The starting design is a 66-residue minibinder modelled against a DUF5655 domain-containing protein from Actinomycetota. All structures and binding effects described here are computed predictions, not laboratory measurements.

Target sequence: MERWVCPGCDREFERARQAHVCVPGCTVDEVFEPWPPAYREIYDRLLDGLGPVHEDAVGVGVFLKSARKFAEVRPKARSLSLALVLERPIAHPLLSRSLRFSAGRTWHFFKLTRPEDVDGELLDLTAEAYDEAS

Starting binder: NYSNEELEEIAERLSEKIIKEQGLKETDDDDPDDPKSVSKKELVSFIKGEMAEIIYQGLDPVEELQ

The predicted pose of the binder on its target:
Amino acid sequence: MERWVCPGCDREFERARQAHVCVPGCTVDEVFEPWPPAYREIYDRLLDGLGPVHEDAVGVGVFLKSARKFAEVRPKARSLSLALVLERPIAHPLLSRSLRFSAGRTWHFFKLTRPEDVDGELLDLTAEAYDEAS
Amino acid sequence: NYSNEELEEIAERLSEKIIKEQGLKETDDDDPDDPKSVSKKELVSFIKGEMAEIIYQGLDPVEELQ
């Protein structure tokens, strides 16, 4: 697969001159390096079992893409924030908030602090978001 | 077609609309314990990313985010 590399930010996109928030890219390792090791373990567990994922890393975190973005993972001082893009309302013990934009466009935010927070329900929700974006 | 400045301005306005409509409070803490509190900077960042995804799908982000 051949992707376009933006000359301004060095990040890869599916289409030439694709619209994006043009901020400098980095590596996934660089995103997690200054944070507790548990955050990287959480991140790795979230990706486990998914098909191919484009891990689009920037200073604030990692944008996760199948065909389109299905999640954002952002390290914070006290938690790792996972935002899943799902059309439907959901329930989960670690769901901190949902933000509704339009019918079928809801961002679901989770506060994750330990690898054990990545349970089967969260993995199922993550896979559902992945499939909806495919 | 939107310039970067137009996208920023639109994202700012949408963040204010979301904060008002969903009863949220602004905080400087980007990791607040209160689920009703939100960093406006972070919300604008999420909205800008969502607008880019909508444009990628060939749609108008102003119409889709109403």

The binder lays its second helix along the target. On that helix, Glu42, Ser45 and Phe46 meet target strands around Arg74 and Phe109, Glu50 reaches target Arg105 and Trp107, and Ala52, Ile55 and Tyr56 rest on a target loop spanning Arg15 to His20. An acidic binder loop, including Asp29 and Asp31, faces target Lys76, Arg78 and Lys111. Each step alters the best design so far, called the reference, and is judged against it.

The first step combines D29Y and E53W, which appear strongly detrimental to predicted binding. In the reference, binder Asp29 forms a salt bridge with target Arg78, and binder Glu53 lies against target Lys69. The variant cannot be placed reliably, so its contacts are unknown. Trading acids for bulky rings beside positive residues is a plausible cause, and the pair is dropped.

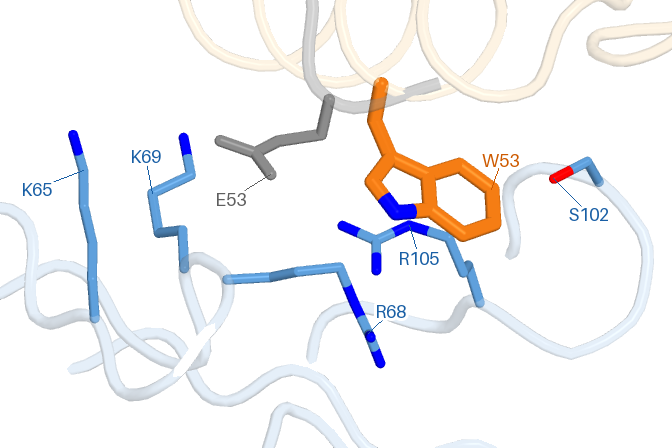
The E53W change near target Lys65, Arg68, Lys69 and Arg105, with the old side chain in gray, the new one in orange and target residues in blue. Dashes in these pictures mark polar contacts in a single prediction; the text counts only contacts that most of the models share.

When it comes to E50W with I55W, predicted binding gets much worse. Binder Trp50 touches target Phe101 but gives up the glutamate's salt bridge to Arg105 and hydrogen bond to Trp107. Binder Ile55 rests on target Ala19, whereas Trp55 finds no lasting partner. Larger side chains do not necessarily make more contact, and neither is kept.

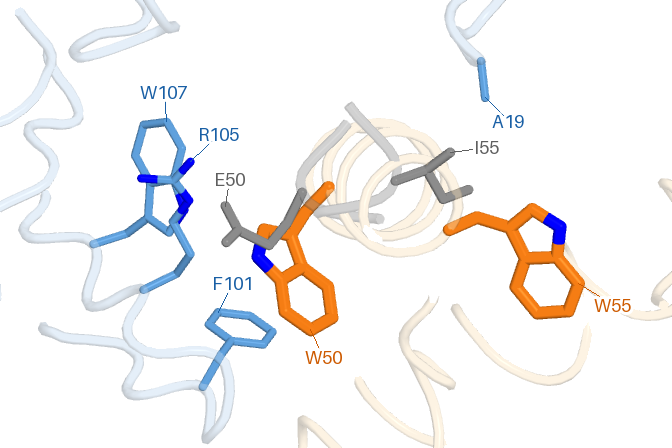
E50W and I55W with target Ala19, Phe101, Arg105 and Trp107.

According to the structural model, D30A with Y56W greatly decreases binding. In the reference, the backbones of binder Asp30 and Tyr56 hydrogen-bond to target Lys76 and Arg15 respectively, and the tyrosine leans on target Arg15 and Gln18. The variant has no dependable bound arrangement, so contacts cannot say which change is responsible. Both are discarded.

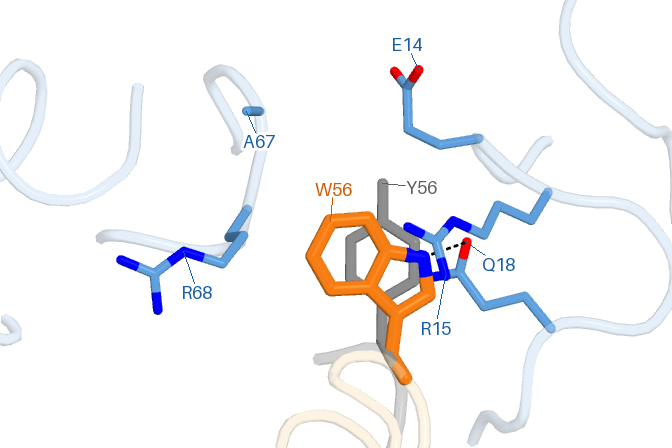
Y56W beside target Glu14, Arg15, Gln18 and Arg68.

A52L, made alone, appears detrimental to predicted binding. Binder Ala52 sits on target Ala19 and His20, while leucine shifts to His20 and Val21. Farther off, binder Ile18 leaves target Phe101 and the acidic loop rearranges its contacts. The larger side chain may nudge the whole binder out of position, so alanine stays.

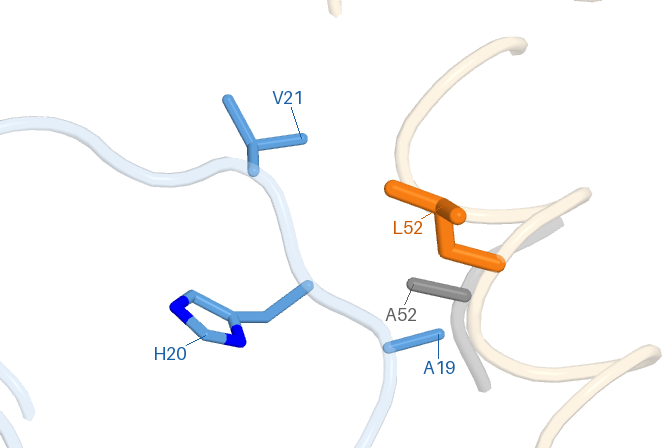
A52L against target Ala19, His20 and Val21.

With V38D, modelled binding gets worse. Binder Val38 lies against target Arg97, and although aspartate could in principle pair with that arginine, it makes no stable contact. Binder Asp31 also loses part of its hold on target Lys76 and Arg78. A nearby opposite charge does not guarantee a salt bridge, and the reference stands.

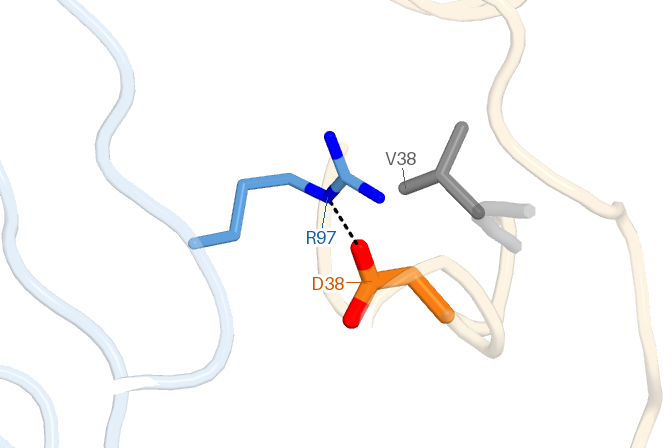
V38D next to target Arg97.

According to the model, I54V leaves binding essentially unaffected. Binder Ile54 only grazes target Arg105, and the shorter valine has no consistent contact, so there is probably little to lose. Isoleucine is retained.

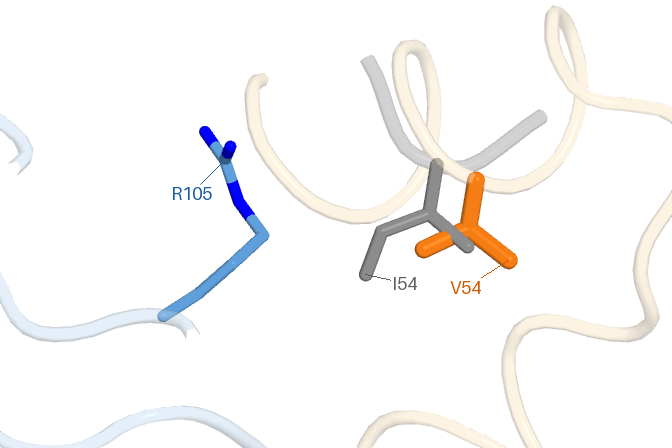
I54V near target Arg105.

Together, E50F and Q57D appear detrimental to predicted binding. Binder Phe50 settles against target Phe101, Arg105 and Trp107, giving up the glutamate's polar bonds. Binder position 57 leaves target Arg68 to form a salt bridge with Arg105, and binder Glu42 loses its bridge to target Arg74. The new contacts look reasonable, but the cost cannot be assigned to either change from this pair, which is set aside.

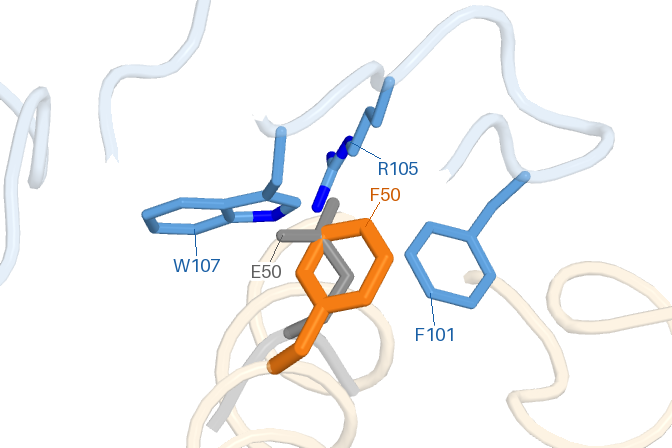
E50F among target Phe101, Arg105 and Trp107.

As for A52S with Q57I, predicted binding gets much worse. Binder Ser52 keeps target His20 but loses Ala19, while binder Ile57 touches target Arg68 as the glutamine does. The acidic loop also sheds contacts with target Lys76 and Arg78. The modest local differences do not readily explain so large a drop, and the reference is unchanged.

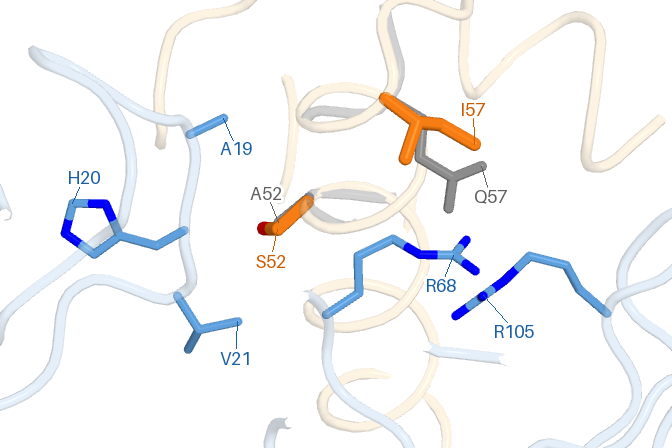
A52S and Q57I with target Ala19, His20, Val21 and Arg68.

The model predicts that D29Q with A52L sharply decreases binding, and it yields no trustworthy placement. Leucine is already unfavorable alone at binder position 52, beside target Ala19 and His20. The larger loss here suggests that removing the charge binder Asp29 offers to target Arg78 adds harm. Neither change is kept.

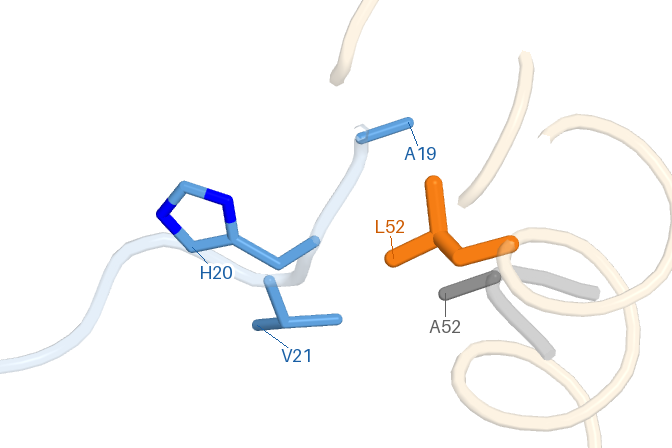
A52L beside the target loop residues Ala19, His20 and Val21.

K48L with A52E appears beneficial to predicted binding. Binder Leu48, like the lysine, only brushes target Val21. Binder Glu52 forms a salt bridge with target Arg11, lies against His20 and Val21, and hydrogen-bonds to the Val21 backbone. Binder Asn4 also gains a bond to the backbone of target Cys22. These gains seem to outweigh the glutamate's closeness to target Asp56 and binder Tyr56's loss of target Arg15. Unlike leucine or serine, glutamate offers both reach and charge, though its effect is not isolated. Both changes enter the reference.

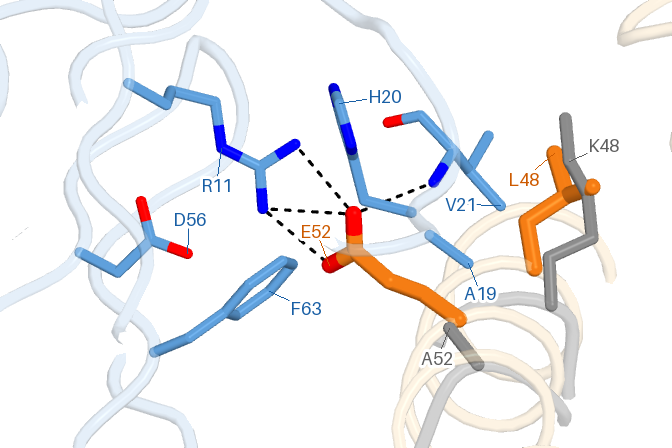
A52E and K48L with target Arg11, His20, Val21 and Asp56.

When it comes to S45T, predicted binding gets worse. Binder Ser45 hydrogen-bonds to target Arg74 through both side chain and backbone, whereas threonine hardly reaches it. The hydroxyl survives, but the added methyl group may keep it from pointing the same way. Serine stays.

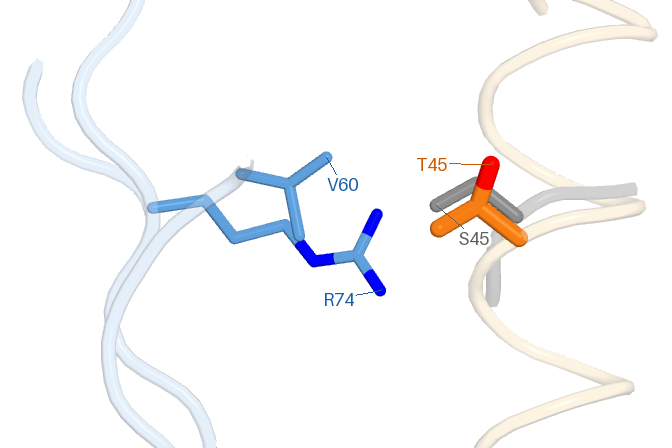
S45T near target Val60 and Arg74.

In the structural model, I55A with E64Y greatly decreases binding. Binder Ile55 covers target Ala19 and His20, but alanine reaches only Ala19, and binder Glu52 loses its bond to the target Val21 backbone. Binder Tyr64 gains contact with target Ser102 and Ala103, where the glutamate only skims Ser102. A looser grip around target His20 may be the cause, and the pair is dropped.

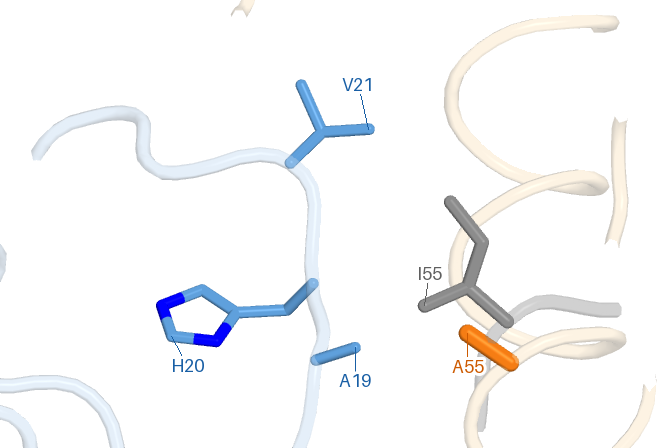
I55A against target Ala19, His20 and Val21.

G49F with L59E appears beneficial to modelled binding. Binder Gly49 offers only a backbone hydrogen bond to target Lys69. Phenylalanine keeps it and adds a ring against target Val21, Val23 and Phe63, while binder Leu48 now settles on Val21 too. Binder position 59 has no lasting target contact before or after, so covering this hydrophobic patch is the likelier explanation. Both changes are carried forward.

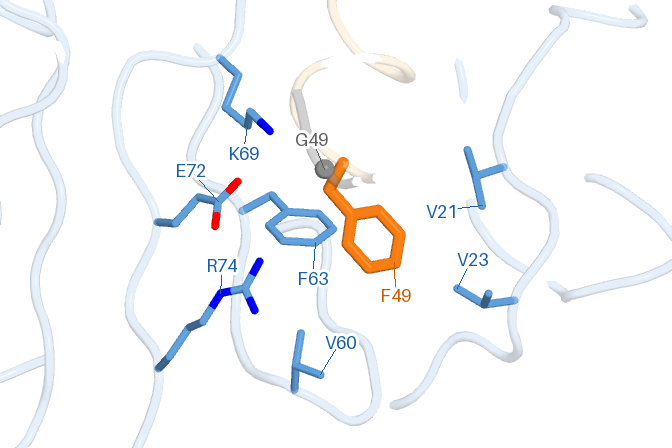
G49F with target Val21, Val23, Phe63 and Lys69.

With D31Q and E42W, predicted binding gets worse. Binder Gln31 preserves the aspartate's hydrogen bonds to target Arg78 and Ser79 but lacks its salt bridge to Lys111. Binder Trp42 exchanges a bridge to target Lys76 for contact with Leu99 and Phe109. Binder Asp30 and Asp33 pick up those lysines, apparently without making up the difference, so the reference holds.

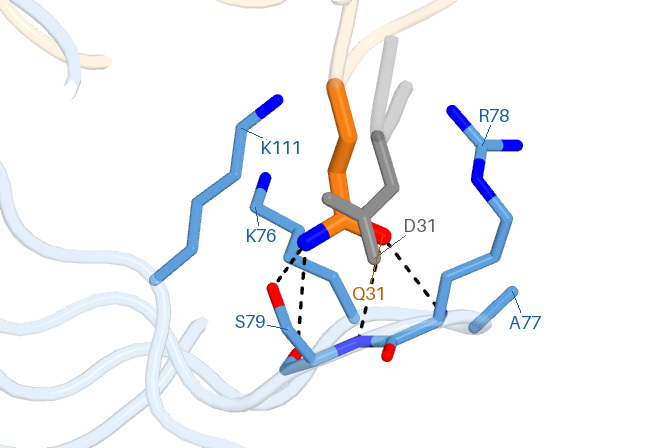
D31Q among target Lys76, Arg78, Ser79 and Lys111.

According to the model, D31W with F46T decreases binding. Binder Trp31 spreads over target Lys76, Ser81, Phe109 and Lys111 but loses the salt bridge and most of the aspartate's hydrogen bonding. Binder Thr46 still touches target Phe101 and Phe109, though no longer Glu72 or Trp107. Either loss could matter, and neither change is kept.

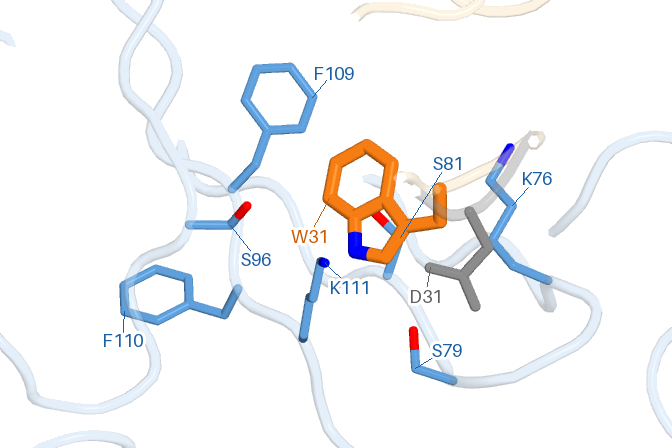
D31W with target Lys76, Ser81, Phe109 and Lys111.

E50F on its own appears beneficial to predicted binding. Binder Phe50 keeps the glutamate's neighbors, target Phe101, Arg105 and Trp107, and a ring plausibly suits their flat surfaces. The glutamate's polar bonds go, but binder Gln57 and Glu64 now engage target Arg105. The same change fared worse alongside Q57D, which suggests that either that partner or the earlier background masked its value. Phe50 joins the reference.

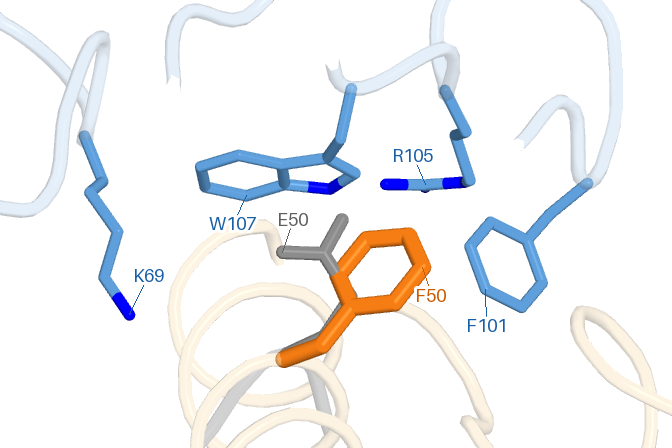
E50F with target Lys69, Phe101, Arg105 and Trp107.

When F49G and E59L restore the starting residues at those positions, predicted binding gets much worse. Binder Gly49 keeps its backbone bond to target Lys69 but uncovers Val21, Val23 and Phe63, and binder Asn4 and Leu48 also leave Val21. Binder Glu59 forms a salt bridge with target Arg105 in this reference, which leucine cannot make. Both losses may contribute, and the reversal is discarded.

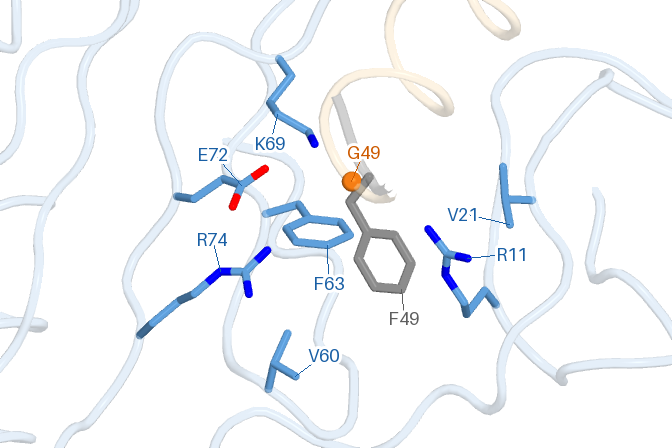
F49G near target Val21, Phe63 and Lys69.

The best design overall carries K48L, G49F, E50F, A52E and L59E. It is predicted to bind far better than the start, with a confidently modelled interface.

Final binder: NYSNEELEEIAERLSEKIIKEQGLKETDDDDPDDPKSVSKKELVSFILFFMEEIIYQGEDPVEELQ

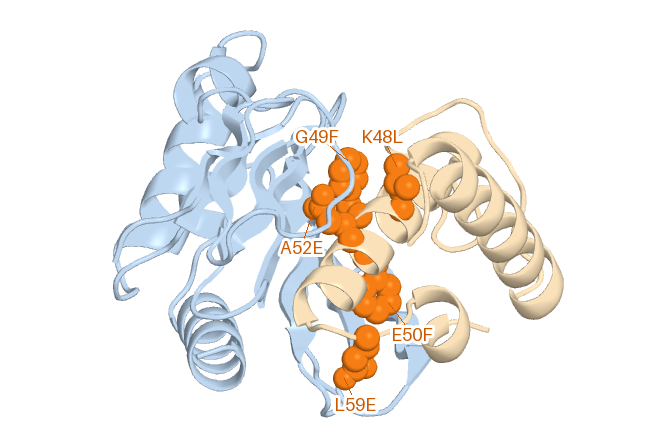
The whole final complex, with the target in pale blue, the binder in pale orange and side chains that differ from the start as orange spheres.

Against this target, the predictions favor a helix with an aromatic center and acidic flanks. Binder Phe49 covers target Val21, Val23 and Phe63, while binder Phe46 and Phe50 share the surface around target Phe101 and Trp107. On one side, binder Glu52 reaches target Arg11 and the Val21 backbone, with binder Ile55 and Tyr56 holding the neighboring loop. On the other, binder Asp29, Asp31 and Glu42 pair with target Arg78, Lys111 and Lys76 respectively. A small serine at binder position 45 suits target Arg74, and binder Gln57, Glu59 and Glu64 supply polar partners for target Arg105.

The predictions disfavor threonine at binder position 45, aspartate at 38 and leucine at 52, each tested alone. Paired changes also argue, less directly, against removing the acids at 29, 31 and 42, shrinking the side chains at 46, 49 and 55, or introducing tryptophan at the interface positions tried. Added bulk is favored where a phenylalanine meets a hydrophobic or aromatic patch while the nearby target charges still have partners.